# Changing a nanobody against an ABM domain-containing protein

The target, an ABM domain-containing protein: MAKVTLKGFILVPESELEIIKSELIIHKLLTLEEPGCITFDVTENSENPFRFDVYEEFIDKSTFEYHQARVKASHWGKITVHIERYYEIVD

The starting nanobody, numbered sequentially along its chain: QLQLVESGGGLVQAGGSLRLSCTASGSAGARGWFRQGPGKEREFVASINVVYGTTYYVDSVKGRFTISRDNAKNTLYLQMNSLKSEDTAVYYCAAATWDPGRINLHWGKGTRVTVSS

Here is the predicted structure of the unmutated complex.
Amino acid sequence: MAKVTLKGFILVPESELEIIKSELIIHKLLTLEEPGCITFDVTENSENPFRFDVYEEFIDKSTFEYHQARVKASHWGKITVHIERYYEIVD
Amino acid sequence: QLQLVESGGGLVQAGGSLRLSCTASGSAGARGWFRQGPGKEREFVASINVVYGTTYYVDSVKGRFTISRDNAKNTLYLQMNSLKSEDTAVYYCAAATWDPGRINLHWGKGTRVTVSS
């Protein structure tokens, strides 16, 4: 089975910074408890406070696809539908 | 240092109720409940957004469990009603902090809930 890695960043509008930071905590908690999630890291970019760098690892493609489906249906997915995402996926 | 202390677990009959508490020592408070049943992996139960108060629940507990916080006591609650045998688990509270520039997670030691039929 091939591990799936997601790496990239999101750009958060300044007006949404506080709510997004609070919701990222919940999103991380939920993601780490998914079967097959190995790593979920999100960090504030040191040069741009509105950029959050993301690094995720899942044990295989099926667990990564489960994660994507859960996120799309989640409150996090709904409140972030407009957020710019720049991801690179290596499977 | 952040320490999380759960309480309120115990033995209860199906259909009954329990209220779990999680008190945090330190600047950050608990935000979510997870549980681990016999022979199962830990699963999410409920969480609350501390800025806006929005609550989130796993489908199996919606309408039966209520998460809430008392900010003055730095305490997170889980009111569990209409309990079922499948709710039997060790319940863990979780907290998170942004420091420095990343999310750090903290776990309690858990409190056991046993639901008898």

Every structure and outcome here is a computed prediction, and none comes from an experiment.

## 1. Trp98Arg and Arg102Asn

Relative to the starting nanobody, our first incumbent, would Trp98Arg with Arg102Asn be expected to raise or lower binding?

Result: Lower it sharply, most likely.

The binder's Trp98 lies against target Lys21, Leu24, Ile25, Val42, Glu44 and Phe52, and hydrogen-bonds to the Lys21 backbone. Its Arg102 only grazes target Val42 and Thr43. The mutant cannot be placed reliably. A charge may be unwelcome in this largely nonpolar pocket, but the two changes are not separated here.

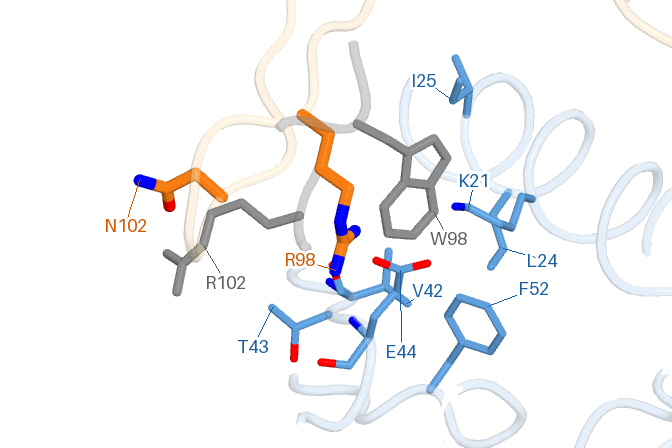
Trp98Arg and Arg102Asn overlaid on the incumbent's pose, with old side chains gray, new ones orange and target residues, including Leu24, Val42 and Phe52, blue. Here and below, any dashes link polar atoms that lie close in one sampled model; the discussion ignores those that don't recur across predictions.

## 2. Val50Pro and Tyr56Arg

With Val50Pro and Tyr56Arg, is binding tightened or loosened?

Result: Loosened, according to the prediction.

Binder position 50 skims target Ser22 either way. Tyr56 hydrogen-bonds to target Glu23 and rests against Ile26 and His75, whereas arginine keeps only His75. Those losses could explain the decline, though proline may also strain the binder's backbone.

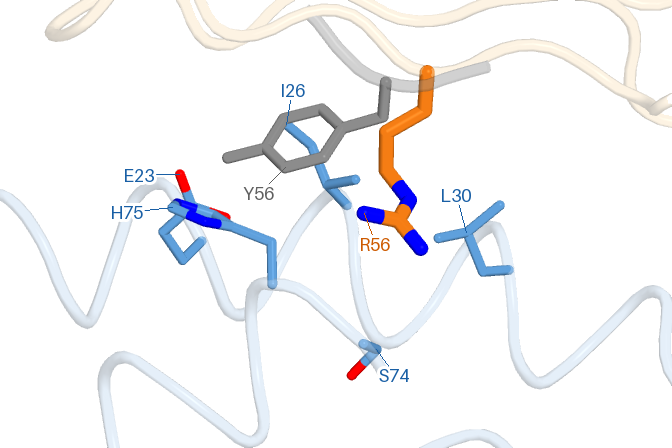
Tyr56Arg with target Glu23, Ile26 and His75.

## 3. Ser47Glu and Ala96Ile

What is the net effect when the incumbent takes on Ser47Glu and Ala96Ile?

Result: A large net loss in predicted binding.

Both small binder residues face a target helix, Ser47 brushing its Ile26 and Ala96 sitting against its Ile25. The mutant has no dependable pose. Extra bulk or charge may keep the helix from settling against the nanobody.

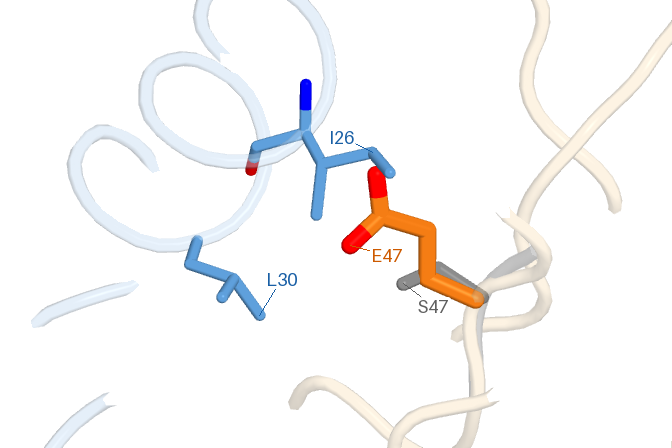
Ser47Glu overlaid on the incumbent's pose, with target Ile26 and Leu30.

## 4. Val50Tyr and Ile103Met

Would leaving Val50Tyr with Ile103Met off the panel mean missing a better binder?

Result: No, predicted binding declines.

The binder's Ile103 nestles among target Leu24, Ile25, Lys28 and Val42, and its backbone hydrogen-bonds to Lys28. Val50 hardly reaches target Ser22. Flexible methionine may fit less snugly, or tyrosine may crowd its surroundings, but the mutant's placement is too uncertain to tell.

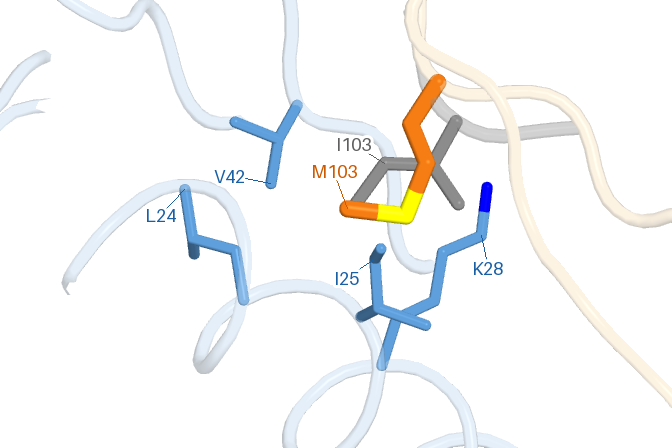
Ile103Met with target Leu24, Ile25, Lys28 and Val42.

## 5. Arg31Tyr and Pro100Arg

Is binding enhanced by Arg31Tyr with Pro100Arg?

Result: Yes, greatly enhanced in the prediction, and this mutant becomes the incumbent.

The binder's Arg31 leans on target Ile25, while Tyr31 makes no lasting contact, and neither residue at position 100 does. The gains appear elsewhere: binder Ala30 now meets Ile25, and binder Asn49 hydrogen-bonds to the backbone of target Ser22. Perhaps the loops settle differently, although neither change can be credited alone.

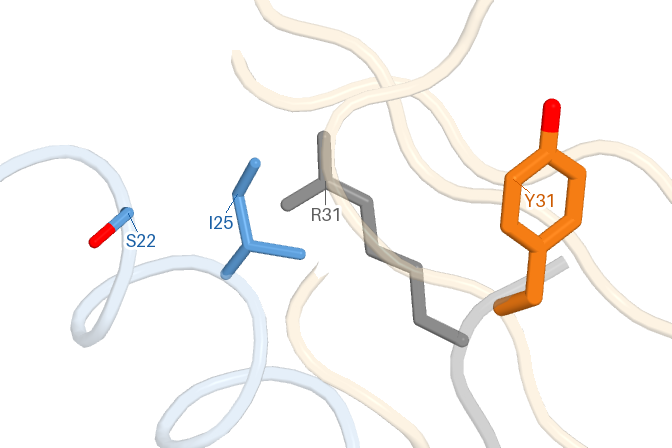
Arg31Tyr with target Ser22 and Ile25.

## 6. Trp98Leu

Is the Trp98Leu mutant predicted to bind better than the new incumbent?

Result: No, it is predicted to be far worse.

Trp98 still fills the pocket lined by target Lys21, Leu24, Ile25, Val42 and Phe52. Leucine is nonpolar too, but it is smaller and its side chain cannot hydrogen-bond to the Lys21 backbone. No convincing complex emerges, suggesting that hydrophobicity alone is insufficient.

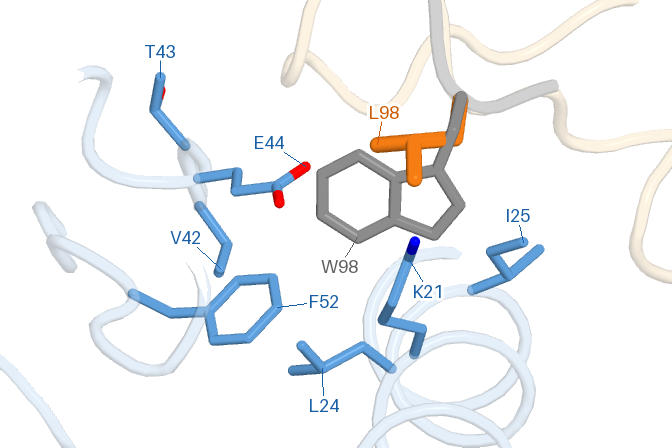
Trp98Leu with target Lys21, Leu24, Val42 and Phe52.

## 7. Trp98Arg

Relative to the incumbent, would Trp98Arg alone be expected to raise or lower binding?

Result: Lower it, most likely, and by a wide margin.

Even with binder Arg102 intact, the nanobody finds no reliable placement. Arginine can donate hydrogen bonds, but it probably cannot replace a broad aromatic ring against target Leu24, Val42 and Phe52, where burying a charge would be costly.

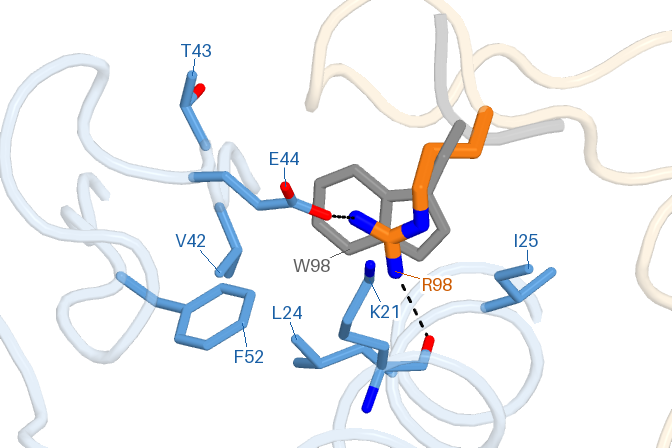
Trp98Arg with target Leu24, Val42, Glu44 and Phe52.

## 8. Ile103Glu

With Ile103Glu, is binding tightened or loosened?

Result: Greatly loosened, as modelled.

You might expect glutamate to pair with target Lys28. However, isoleucine's other target neighbours are Leu24, Ile25 and Val42, and the mutant yields no trustworthy pose. Stripping water from a carboxylate in such nonpolar company probably costs more than a salt bridge could repay.

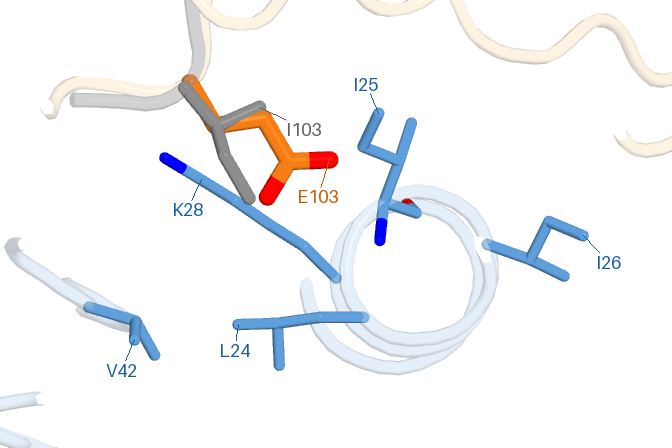
Ile103Glu with target Leu24, Ile25, Lys28 and Val42.

## 9. Tyr52His

What is the net effect of giving the incumbent Tyr52His?

Result: Essentially no net effect on predicted binding, so the incumbent keeps Tyr52.

Both rings rest on target Ile19. This contact seems to need neither tyrosine's hydroxyl nor its full size.

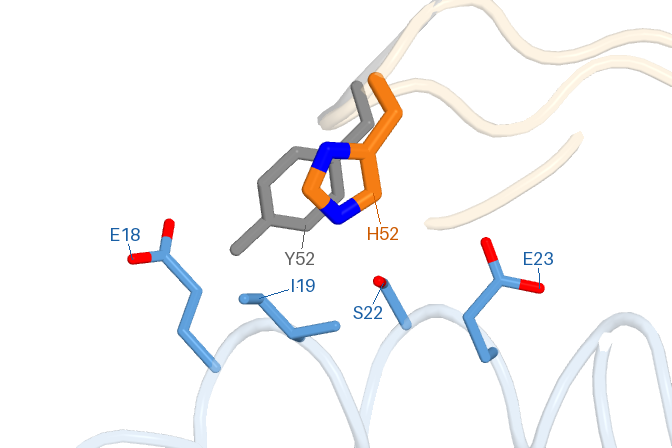
Tyr52His with target Glu18, Ile19, Ser22 and Glu23.

## 10. Trp98Arg and Arg102Asn

Suppose we skip Trp98Arg with Arg102Asn, this time made on the present incumbent. Would we miss a better binder?

Result: No, computed binding declines steeply.

The binder's Arg102 now lies against target Thr43, so the pair replaces that side chain along with the pocket-filling tryptophan. Again the pose is unresolved. Trp98Arg is very damaging alone, which leaves the contribution of Arg102Asn unknown.

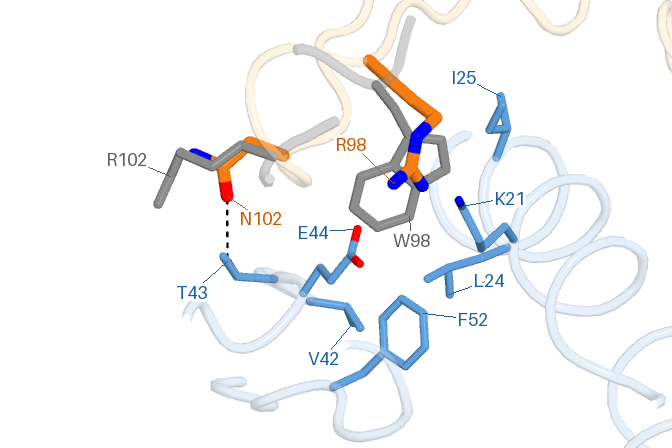
Trp98Arg and Arg102Asn with target Lys21, Val42, Thr43 and Phe52.

## 11. Trp98Leu and Ile103Asp

Is binding enhanced by Trp98Leu with Ile103Asp?

Result: No, it is predicted to be much diminished.

The binder's Trp98 and Ile103 share target Leu24, Ile25 and Val42, covering one patch where helix meets strand. Shrinking one and charging the other presumably leaves that patch poorly covered, and no clear binding mode remains.

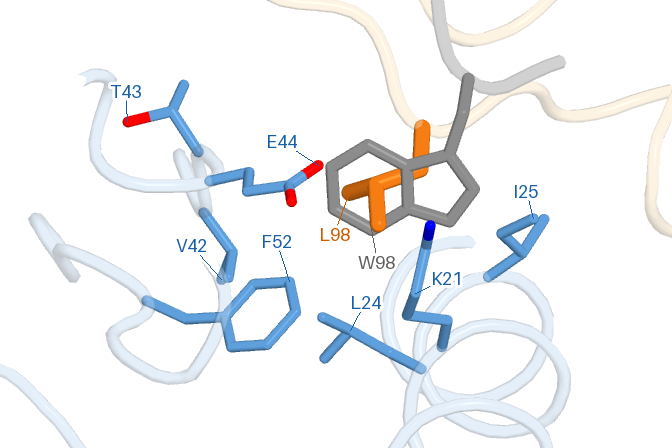
Trp98Leu with target Leu24, Ile25, Val42 and Phe52.

## 12. Tyr56Gly and Ile103Lys

Is the mutant carrying Tyr56Gly and Ile103Lys predicted to be the better binder?

Result: No, it is predicted to be much worse.

Glycine removes the side chain that reaches target Glu23, Ile26 and His75. Lysine brings a positive charge to the nonpolar patch beside target Lys28, itself positive. Either change could account for the lack of a well-defined complex.

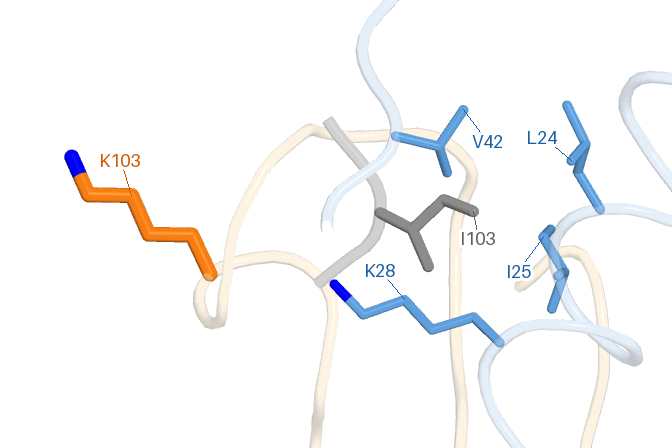
Ile103Lys overlaid on the incumbent's pose, with target Leu24, Ile25, Lys28 and Val42.

## 13. Gly29Gln and Tyr56Arg

Would Gly29Gln with Tyr56Arg be expected to raise or lower the incumbent's binding?

Result: Lower it a great deal, most likely.

Binder position 29 only grazes target Ile25, before and after. Arg56 looks attractive, forming a salt bridge with target Glu23 and both touching and hydrogen-bonding to His75. Yet tyrosine's contact with target Ile26 disappears, binder Asn49 loses its hydrogen bonds to target Ser22 and Glu23, and binder Val51 leaves Ser22. The new polar contacts apparently fail to repay these losses.

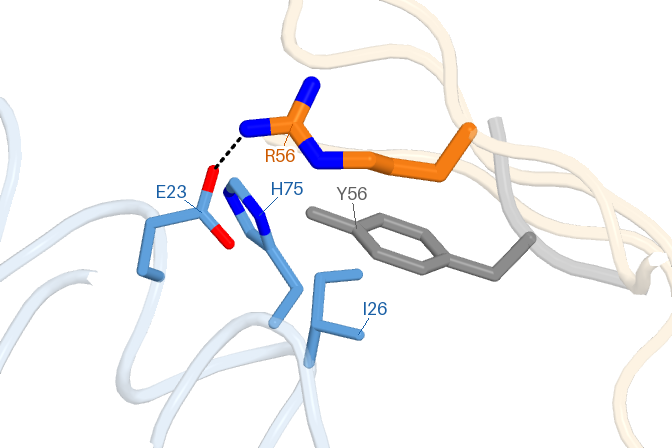
Tyr56Arg with target Glu23, Ile26 and His75.

## 14. Tyr56Phe

With Tyr56Phe, is binding tightened or loosened?

Result: Loosened, by the look of the model.

Only a hydroxyl is removed, and with it the hydrogen bond to target Glu23. But the ring also trades target Ile26 and His75 for Leu30, so in this incumbent the hydroxyl may help position the whole side chain.

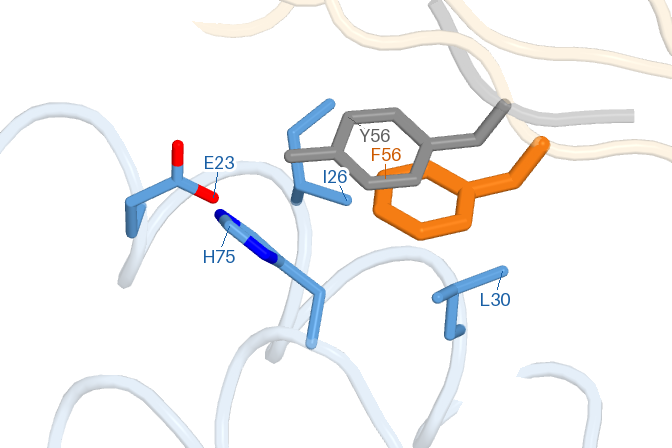
Tyr56Phe with target Glu23, Ile26, Leu30 and His75.

## 15. Trp98Val

What is the net effect when the incumbent receives Trp98Val?

Result: A heavy net loss in computed binding.

Valine is probably too short to span the target pocket from Lys21 to Phe52, and it lacks tryptophan's hydrogen-bonding ring nitrogen. As with leucine and arginine, the nanobody cannot be positioned with confidence.

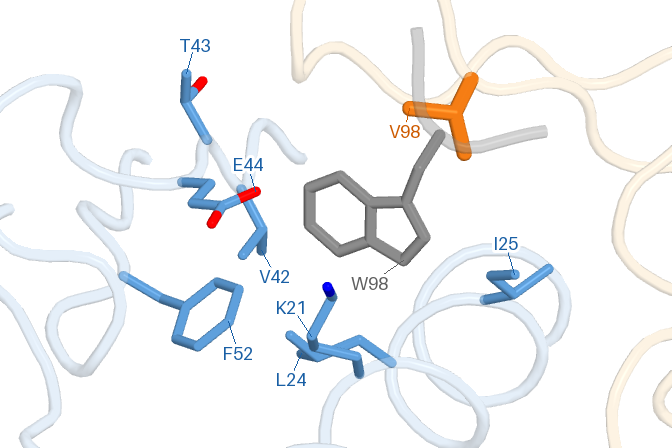
Trp98Val with target Lys21, Leu24, Val42 and Phe52.

## 16. Ile103Phe

Would leaving Ile103Phe off the panel mean missing a better binder?

Result: No, predicted binding falls sharply.

Phenylalanine preserves the nonpolar character, yet no credible pose results. Its wide, rigid ring may not fit the space that isoleucine occupies among target Leu24, Ile25, Lys28 and Val42. Shape seems to matter alongside chemistry.

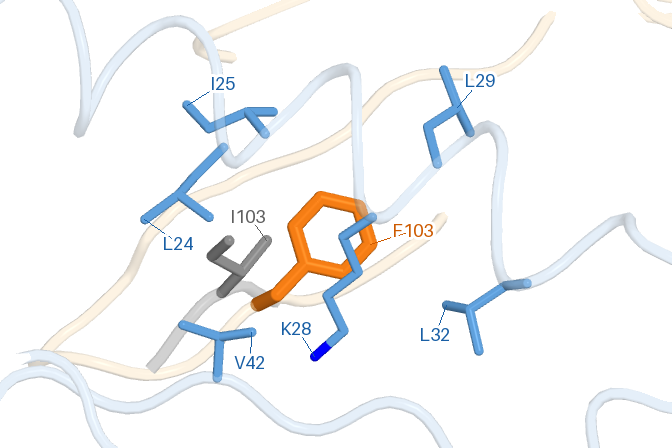
Ile103Phe with target Leu24, Ile25, Lys28, Leu29, Leu32 and Val42.

## 17. Gly29Ser and Gly101Asn

Is binding enhanced by Gly29Ser with Gly101Asn?

Result: No, modelled binding is diminished.

The binder's Ser29, like glycine, scarcely meets target Ile25. Its Asn101 keeps the backbone-to-backbone hydrogen bond with target Glu44, while adding side-chain hydrogen bonding and packing there. These contacts do not explain the loss. One possibility is that a loop needs glycine's conformational freedom.

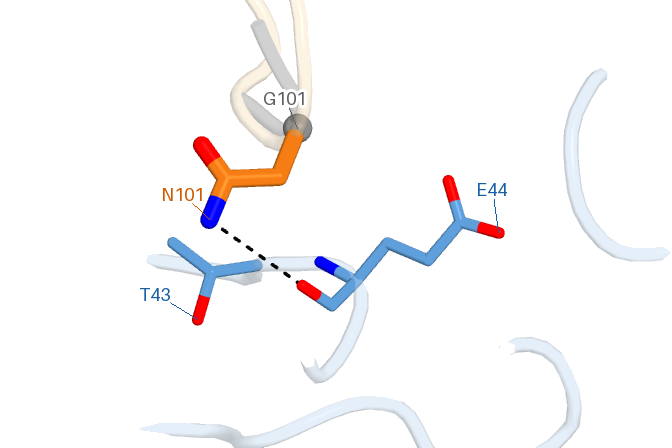
Gly101Asn with target Thr43 and Glu44.

## 18. Ala96Gly

Is the Ala96Gly mutant predicted to be the better binder here?

Result: Yes, it is predicted to be far better, and it becomes the incumbent.

Either residue only brushes target Ile25, but the surrounding interface shifts. The backbone of binder Gly29 gains a hydrogen bond to target Ser22, while binder Phe34 and Ser47 reach target Leu30 and Ile26, respectively. In exchange, binder Asn49 loses its bond to the Ser22 backbone, Val51 its contact with Ser22, and Tyr56 its bond to target Glu23. Removing a methyl group may give the nanobody room or flexibility to seat better along the helix.

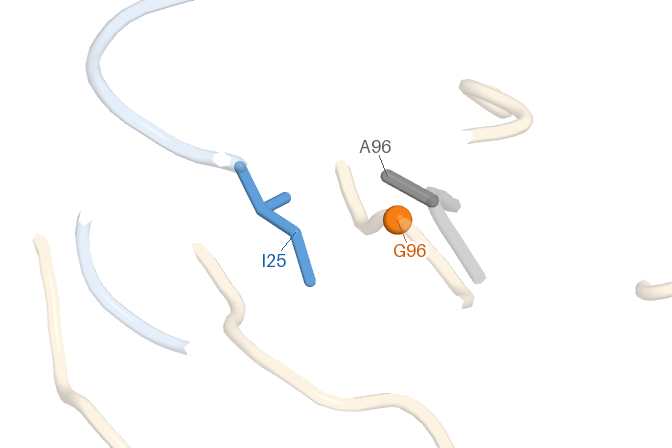
Ala96Gly with target Ile25.

## 19. Ile103Leu

Relative to this incumbent, would Ile103Leu be expected to raise or lower binding?

Result: Neither; predicted binding is about the same, and Ile103 stays.

Leucine keeps the contacts with target Leu24, Ile25, Lys28 and Val42, and its backbone adds hydrogen bonds to Lys28 and Val42. Binder Val50 and Tyr56 gain hydrogen bonds to target Ser22 and His75, respectively, while binder Trp98 exchanges target Ile25 for Thr43. A branched aliphatic side chain of the same size appears to serve equally well.

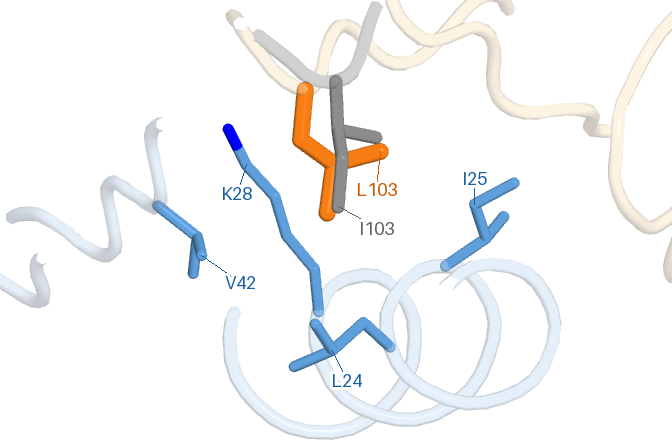
Ile103Leu with target Leu24, Ile25, Lys28 and Val42.

## What does this target want from a binder?

The best design overall carries Arg31Tyr, Ala96Gly and Pro100Arg. Its interface is modelled with confidence, and it is predicted to bind far better than the start.

Its sequence: QLQLVESGGGLVQAGGSLRLSCTASGSAGAYGWFRQGPGKEREFVASINVVYGTTYYVDSVKGRFTISRDNAKNTLYLQMNSLKSEDTAVYYCAAGTWDRGRINLHWGKGTRVTVSS

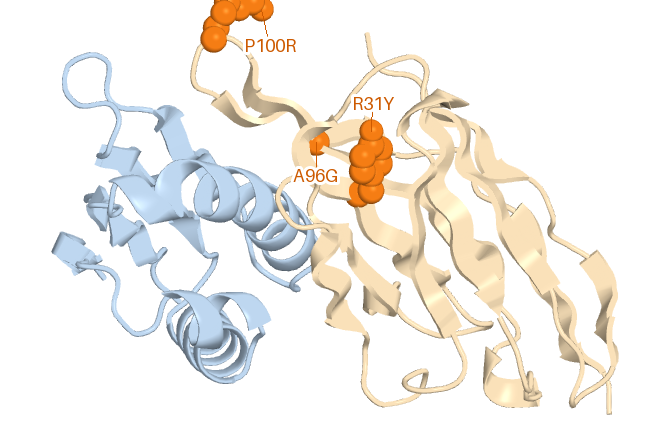
The whole final complex, with the target pale blue, the binder pale orange and side chains that differ from the start as orange spheres.

Above all, the predictions favor well-fitted nonpolar cover for target Leu24, Ile25, Val42 and Phe52. That means tryptophan at binder position 98, hydrogen-bonded to the backbone of target Lys21, and isoleucine or leucine at binder position 103. Nearby, binder Gly101 pairs its backbone with that of target Glu44.

Along the helix, they favor tyrosine at binder position 56, beside target His75, although its bond to Glu23 appears dispensable. Binder position 52 accepts tyrosine or histidine against target Ile19. The binder's Phe34, Phe44, Leu105 and Trp107 cover the stretch around target Leu29 and Leu30, but no mutant tests them.

The predictions also favor glycine at binder position 96, and Tyr31 together with Arg100, apparently for how they let other residues reach the target. They disfavor smaller or charged replacements for Trp98, charge or an aromatic ring at 103, and phenylalanine at 56. On the evidence of paired changes only, arginine at 56 and bulk at 96 are also best avoided.